# Side-chain swaps in a minibinder for beta-carbonic anhydrase 1

The target was beta-carbonic anhydrase 1: MTVTDDYLENNKRYAESFTGPLPLPPSKHVAVLACMDARLDVYRILGLGAGEAHVIRNAGGVVTDDEIRSLAISQRLLGTREIILIHHTDCGMLTFTDDAFKRDIQDETGIKPNWSAEAFPDIVEDVRQSLRRIQASPFVTLTESLRGFVFDVATGRLNEVVL

The starting minibinder was: GEITLEELLALLEANLDIDPEYLEDFIREAMRILAEYYQDFYDRGGFFNRDYYDDRYRGGRYTRRDYDTLAEVMELLRELRRRYEEANR

Backbone model:
């Protein structure tokens, strides 16, 4: 018995009340990039219903080339116009450095990762840098509503970071 | 590339109120200049290059300051593009 077996049983109940397909494009025309931390319930934090937004999750809520790829697809093919970026307090990305993390992997496997883990020492500054990476992209069309936030895991409040 | 990103930024800042009839050509030329920087950035592995070393990308060309300048350039180009679209409504 795995938790996946439980989730499949839960899915049977979900399907019983499912109200059919939603349109492919997000109805609120927004893309949200957030840390994958399990404490971030993005839909409830933002009051989102199914089909309303693209929700992109990764380690740290950081912007790399893959996030630029996702945002470009989101805007160019699926009609989103607004971008929300969310970091959070007590983030695991504060607890290590790229060099140490990649050295530990190399010591174990013999292979140094060719990617950045994107660890950061300062949450607010990493929000700013992530926003600037989006602004600097020639592939992301619209940045008129590009806003970054820190979610406080202790209070549930979303605090905006100004560039 | 004949000019630096800082020189391109200065050029854009000096021409923010350029006559709308020249906007499309101006934007196109600015993007042509930028294409060298973007191509070089991606040839060096994009954002992976910050912590990656191989002989092709050793010596890191892009710094945080260079990337902040690039962001400013792109935001000015987006503003100029908005003006062009407004003038052609």
């Amino acid at each position: 018995m795995t938790v996946t077996d439980d989730y499949l049983e839960n899915n049977k109940r979900y399907a019983e009340s499912f109200t059919g397909p939603l349109p492919l494009p997000p109805s609120k025309h927004v893309a949200v990039l957030a840390c994958m931390d399990a404490r971030l319930d993005v839909y409830r934090i933002l009051g989102l219903g199914a089909g309303e937004a693209h929700v992109i999750r990764n380690a740290g809520g950081v912007v790399t080339d893959d996030e630029i790829r996702s945002l470009a697809i989101s805007q160019r093919l699926l009609g989103t116009r607004e971008i929300i970026l969310i970091h959070h307090t007590d983030c695991g990305m504060l607890t290590f450095t790229d060099d140490a993390f990649k050295r530990d992997i190399q010591d174990e496997t013999g292979i140094k990762p060719n990617w950045s883990a994107e660890a950061f020492p300062d949450i607010v500054e990493d929000v700013r840098q992530s926003l600037r990476r989006i602004q600097a992209s020639p592939f992301v069309t619209l940045t008129e509503s590009l806003r970054g936030f820190v979610f406080d895991v202790a209070t549930g409040r979303l605090n905006e970071v100004v560039l | 590339g004949e000019i630096t990103l800082e020189e391109l930024l200065a050029l854009l800042e000096a021409n923010l109120d350029i006559d709308p009839e020249y906007l499309e050509d101006f934007i196109r030329e600015a993007m042509r200049i930028l294409a060298e920087y973007y191509q070089d950035f991606y040839d060096r592995g994009g954002f992976f290059n910050r912590d990656y070393y191989d002989d092709r990308y050793r010596g890191g060309r892009y710094t945080r300051r260079d990337y902040d300048t690039l962001a400013e350039v792109m935001e000015l180009l987006r503003e100029l593009r908005r003006r062009y679209e407004e003038a052609n409504r």

All structures and outcomes here were predicted by a model, not measured, and real binding may differ.

## Helix 4 and the binder's framework

Let's begin with R78T, a much poorer predicted binder than the starting design, our reference until a mutant overtook it. From helix 4, the binder's Arg78 had hydrogen-bonded to the backbone of target Gln135, Ser137 and Val140 and rested against Thr143. Threonine was probably too short to span those groups, and the model could not place the mutant reliably.

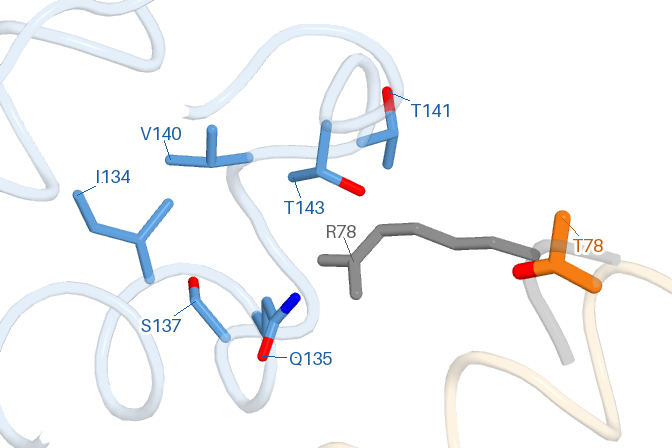
R78T near target Gln135, Ser137, Val140 and Thr143, with the old side chain gray, the new one orange and target residues blue. Each close-up shows one of several predicted models, with close polar atoms joined by dashes; the description keeps to bonds found in a majority of the models.

I27F, in helix 2, came out behind in the prediction. Binder Ile27 had made no lasting contact with the target, yet the docking became uncertain. The contacts did not explain why.

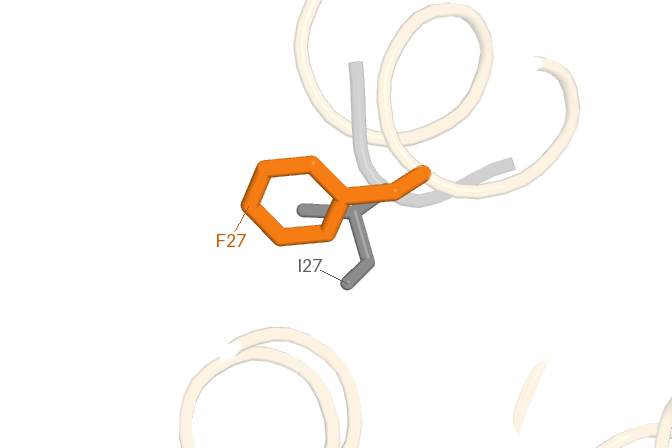
I27F, with no target residue close enough to draw.

G46R/Y67K/E75S was expected to be a weaker binder, with no dependable placement. In the binder's loop, Gly46 had only grazed target Asp65. On helix 4, Tyr67 had leaned on target Arg133 and Ala136, while Glu75 had met target Gln135 and hydrogen-bonded to Thr143. A lysine near Arg133 may have been repelled, but no swap was isolated.

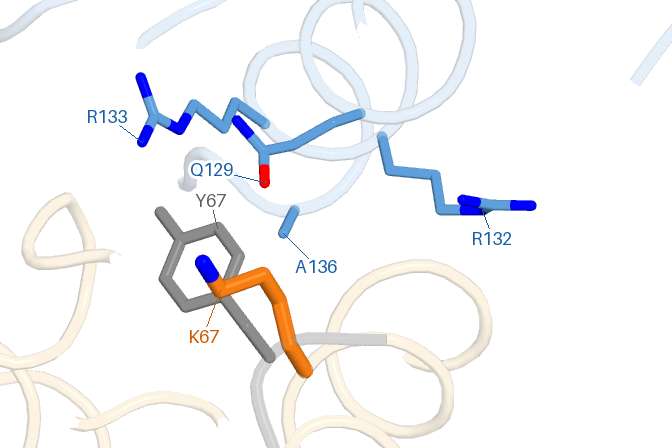
Y67K beside target Arg132, Arg133 and Ala136.

R78L was a poorer predicted binder, and its position on the target was unresolved. Leucine, like threonine, presumably could not replace arginine's long reach and hydrogen bonds to the target backbone.

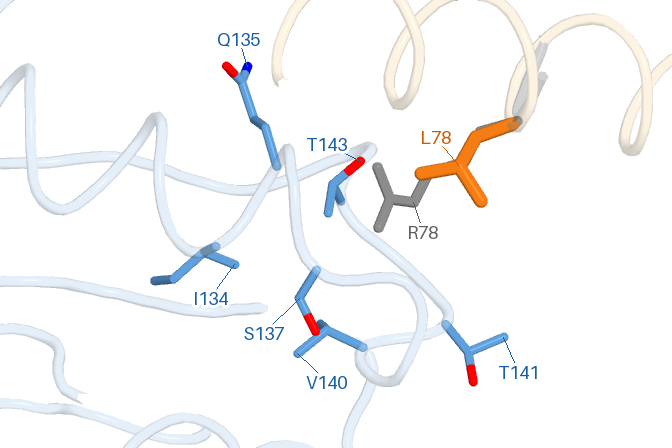
R78L laid onto the earlier pose, near target Gln135, Ser137 and Val140.

## Helices 2 and 3

D51P, in helix 3, came out about level in the prediction and was not kept. Binder Asp51 had lacked a steady partner, whereas proline sat against target Asp98. Nearby, binder Phe48, Tyr52 and Tyr53 picked up target Ser116, Gln129 and Phe120, respectively, but binder Tyr67 let go of target Arg133 and Ala136. Perhaps the gains and losses cancelled.

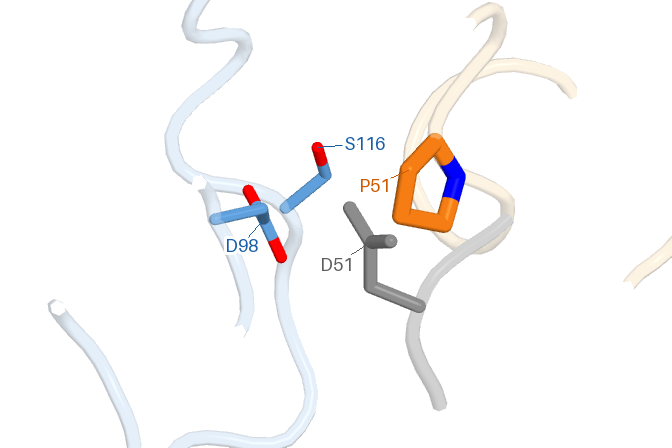
D51P near target Asp98 and Ser116, with the old binder laid onto the new pose.

Y38R/E75P/R82D fell far behind in the prediction, without a trustworthy complex. Binder Tyr38, on helix 2, had hydrogen-bonded to the backbone of target Ala136 and covered Pro138. On helix 4, Arg82 had formed a salt bridge with target Glu144. Losing the ring, reversing that charge or replacing binder Glu75 with a helix-breaking proline could each have hurt.

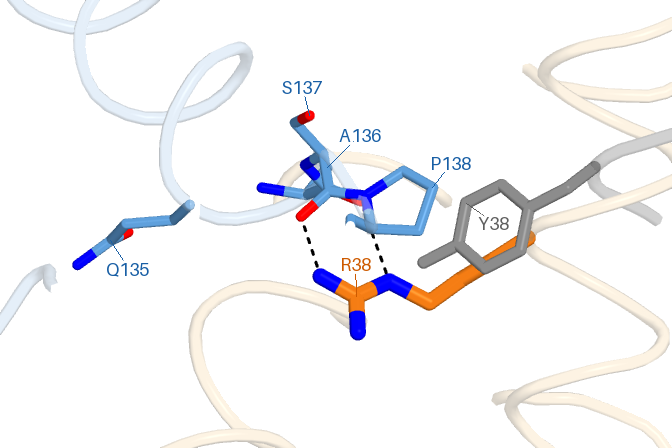
Y38R beside target Ala136, Ser137 and Pro138.

Y38L/Y52Q/E75Y was a poorer predicted binder whose docking remained in doubt. Binder Tyr52 had no consistent contact to lose, so the likelier costs were the hydrogen bonds from binder Tyr38 and Glu75 to target Ala136 and Thr143.

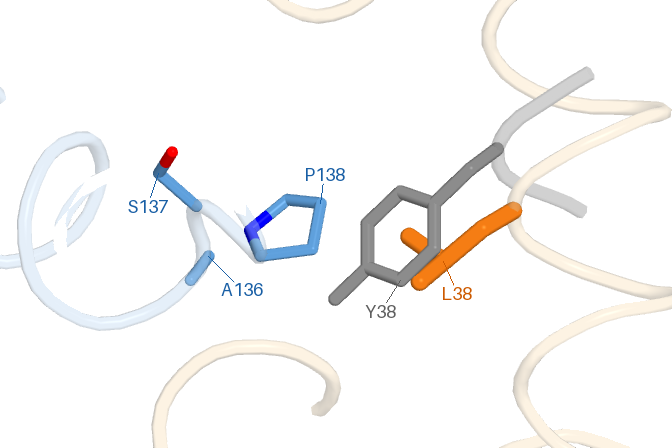
Y38L beside target Ala136, Ser137 and Pro138.

## Around target Arg133 and Ala136

Y42F/D51K/Y67R was expected to be a much weaker binder, and the model found no convincing fit. The binder's loop residue Tyr42 had lain against target Phe139, and Asp51 had been unengaged. Phenylalanine preserved the ring at 42, so one suspect was the new positive charge at 67, where tyrosine had touched target Arg133.

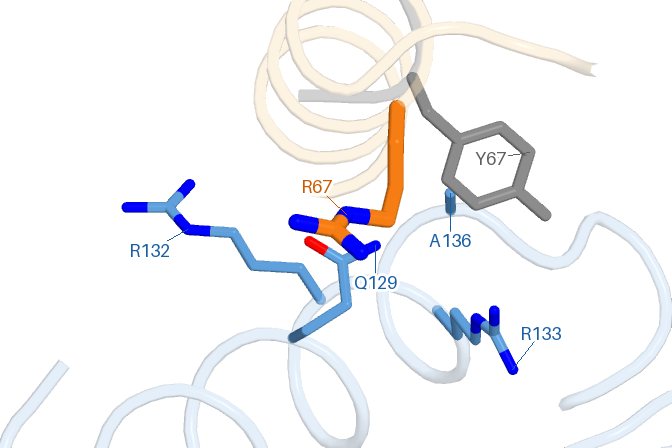
Y67R laid onto the earlier pose, near target Arg132, Arg133 and Ala136.

A71F came out far behind in the prediction. The binder's small Ala71, on helix 4, had nestled against target Gln135 and Ala136. There was probably no room for a ring, and the mutant had no reliable placement.

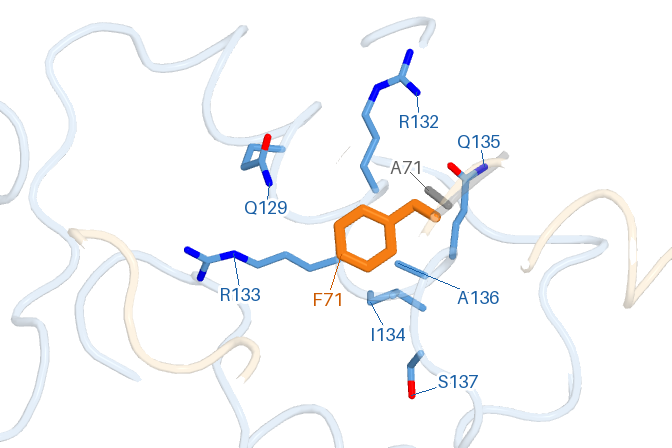
A71F laid onto the earlier pose, near target Arg132, Gln135 and Ala136.

Y67F was a better predicted binder and became the reference. The binder's tyrosine had contacted target Arg133 and Ala136, while phenylalanine kept only Ala136, so added contacts did not explain the gain. Possibly it helped to shed a hydroxyl that had no hydrogen-bond partner on the target.

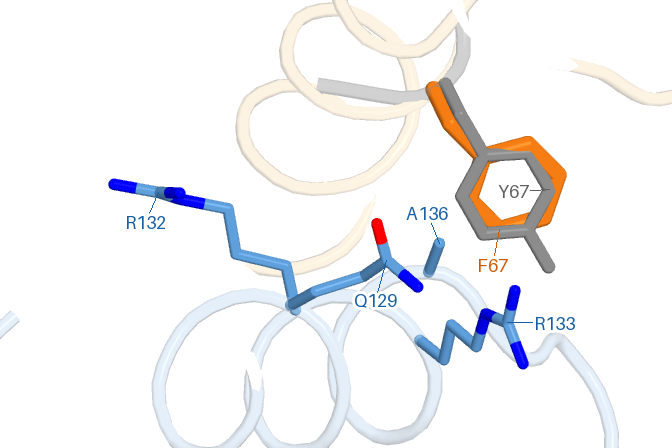
Y67F beside target Arg132, Arg133 and Ala136.

## The binder's loop and flanking helices

G46Y/F47I/F48Y came out behind the new reference in the prediction. Binder Phe47 had lain against target Thr64, Asp65 and Arg133, with a backbone hydrogen bond to Asp65; isoleucine instead bonded through its backbone to Arg133. Binder residue 48 left target Trp115 and, as tyrosine, occupied roughly Phe47's old patch, while Tyr46 found no steady partner. Binder Tyr38 also lost its hydrogen bond, so the rearrangement may have cost more than it returned.

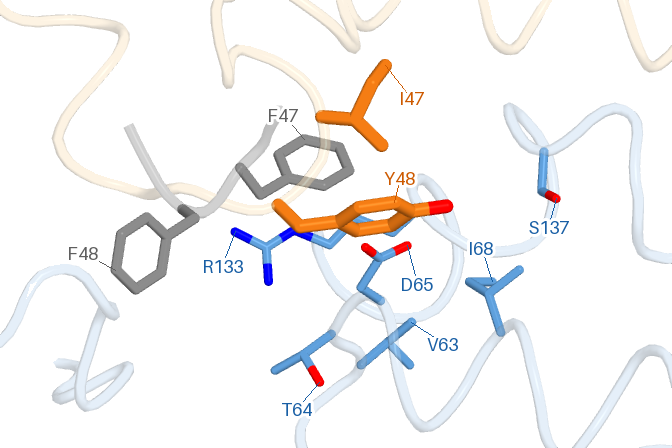
F48Y and F47I near target Thr64, Asp65, Ile68 and Arg133, with the old binder laid onto the new pose.

M31L/L34I/F67Y was a much poorer predicted binder. On helix 2, residue 31 lost its faint touch on target Pro138, and residue 34 stayed out of contact. The binder shifted, and its restored Tyr67 only brushed target Ala136. Undoing Y67F probably contributed, though the helix 2 swaps may also have disturbed internal packing.

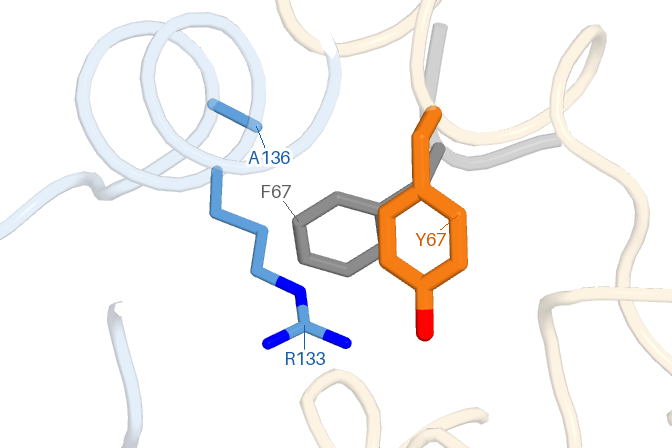
F67Y beside target Arg133 and Ala136.

D55L/F67I/A71L was expected to be a far weaker binder and could not be docked with confidence. Binder Asp55, in a loop, had scarcely reached target Gln129, whereas Phe67 and Ala71 had both pressed on target Ala136. Leucine at 71 may have crowded the interface, as phenylalanine apparently had, but the ring at 67 was gone too.

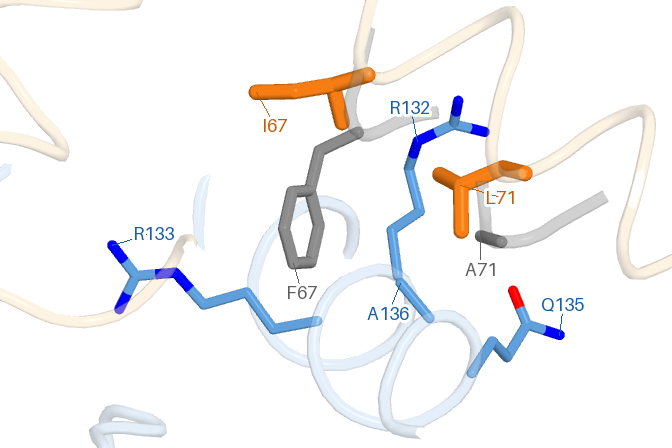
A71L and F67I near target Arg132, Arg133, Gln135 and Ala136.

F48W/Y53R/E75V landed far behind in the prediction, with its placement uncertain. The swaps enlarged the binder ring that had met target Trp115, put a positive charge where Tyr53 had skimmed target Gln129 and Arg133, and removed the glutamate bonded to target Thr143. Any of these could have mattered.

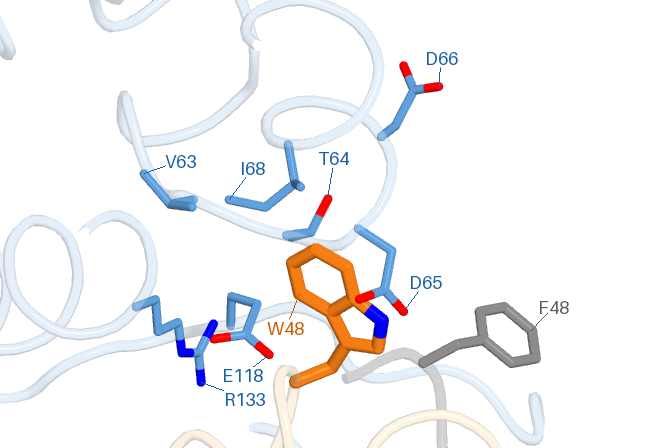
F48W laid onto the earlier pose, near target Thr64, Asp65, Ile68 and Arg133.

## Charged positions on helices 3 and 4

R50K/R64K/E75D was a much poorer predicted binder, although every charge was conserved. Binder residue 50 moved from target Asp98 and Ser116 to Glu118 and Ala119. Binder Arg64 had formed a salt bridge with target Glu125, but lysine sat near the like-charged target Arg132. The shorter binder Asp75 hydrogen-bonded to target Gln135 instead of Thr143. Length and shape seemed to matter beyond charge alone.

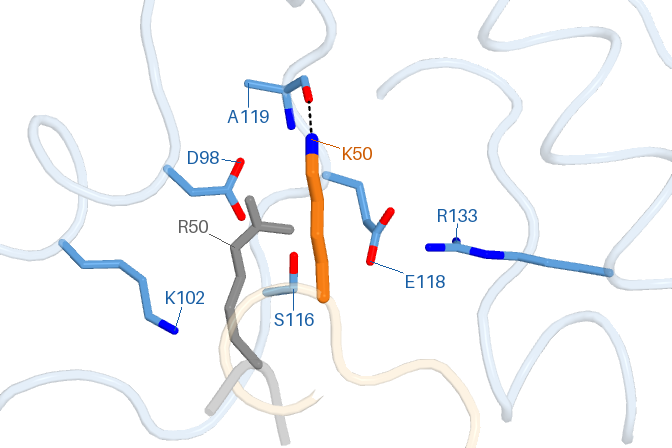
R50K near target Asp98, Ser116, Glu118 and Ala119.

E79Q, on helix 4, came out behind in the prediction. Neither side chain steadily touched the target, so local contacts offered no explanation. Farther away, the binder's loop rearranged, with Phe47 leaving target Thr64 and Asp65.

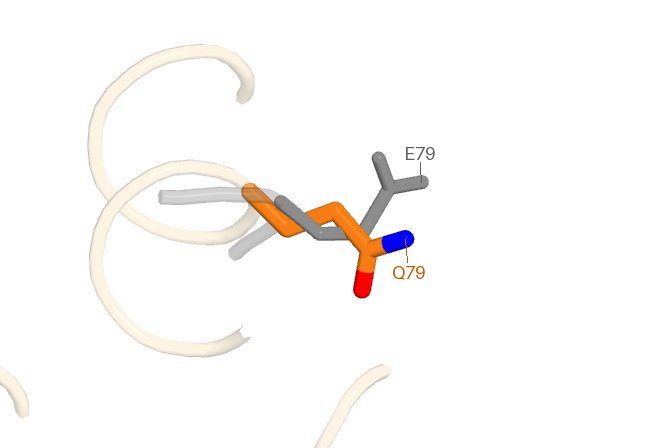
E79Q, with no target residue close enough to draw.

## The loop and the target stretch near Glu118

L34A/F47I/F48T was expected to be a much stronger binder and became the reference, carrying Y67F along. Binder residue 34 still had no steady target contact. Binder Ile47 gave up phenylalanine's packing for a backbone hydrogen bond to target Arg133, and Thr48 met target Ser116 rather than Trp115.

The whole binder shifted. Its Tyr38 traded a hydrogen bond for packing against target Ser137 and Phe139, and its Tyr42 left Phe139 to hydrogen-bond with target Asp65. Smaller side chains may have let the loop settle differently. But F47I had also appeared in a losing mutant, and no single swap could take the credit.

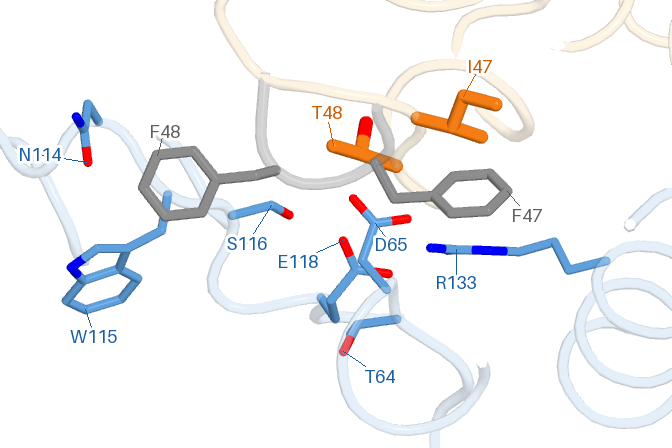
F47I and F48T near target Asp65, Trp115, Ser116 and Arg133.

A34F/N49G/F67Y came out far behind that reference in the prediction. Binder Asn49, on helix 3, had hydrogen-bonded to target Asp126 and the backbone of Glu118 and Ala119; glycine kept only glancing contacts. Binder Phe34 reached target Pro138, but Tyr67 lost the packing against target Arg133 and Ala136, and the salt bridge from binder Arg50 to target Asp99 disappeared. Losing the asparagine's network was a plausible cause, though it was not tested alone.

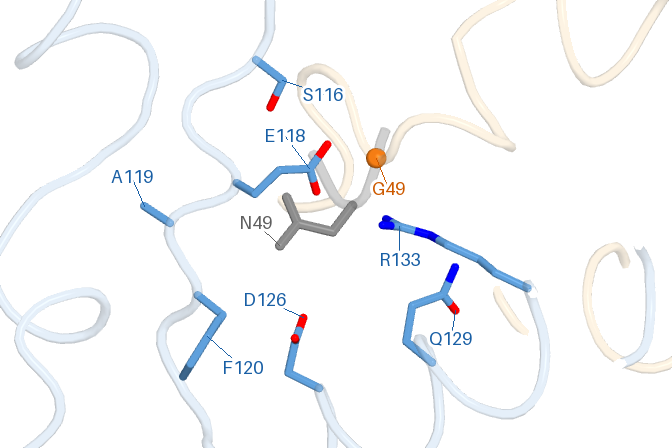
N49G near target Ser116, Glu118, Ala119 and Asp126.

## The interface as a whole

The best design, a far better predicted binder than the start and confidently placed on the target, carried L34A/F47I/F48T/Y67F: GEITLEELLALLEANLDIDPEYLEDFIREAMRIAAEYYQDFYDRGGITNRDYYDDRYRGGRYTRRDFDTLAEVMELLRELRRRYEEANR

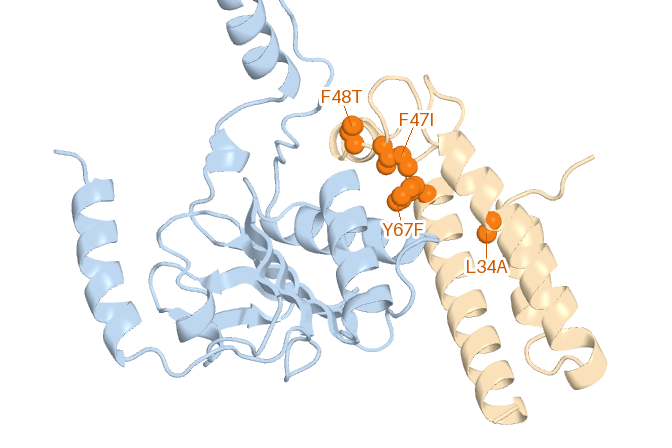
The final complex, with the target pale blue, the binder pale orange and side chains that differ from the start as orange spheres.

So what did this target want? The predictions favored a close, largely hydrophobic cover over target Ala136 and its neighbors, supplied by binder Tyr38, Phe67, Leu70, Ala71 and Met74. Single swaps supported phenylalanine over tyrosine at 67, a small residue at 71, and arginine at 78 to reach the target backbone. Helix 4 added polar pairings from Asp68, Glu75 and Arg82 to target Arg132, Thr143 and Glu144, respectively.

In the binder's loop, the predictions favored the smaller Ile47 and Thr48, as a package with Ala34 on helix 2. In that arrangement, binder Tyr42, Asn49, Tyr52 and Tyr53 offered hydrogen bonds to the target's acidic Asp65, Glu125 and Asp126, and binder Arg50 paired with target Asp99.

As for what to avoid in the binder, the predictions disfavored shorter side chains at 78, bulk at 71 and, for unclear reasons, I27F and E79Q. With evidence only from combined swaps, they also argued against a positive charge at 67 and against replacing Tyr38, Asn49 or Glu75.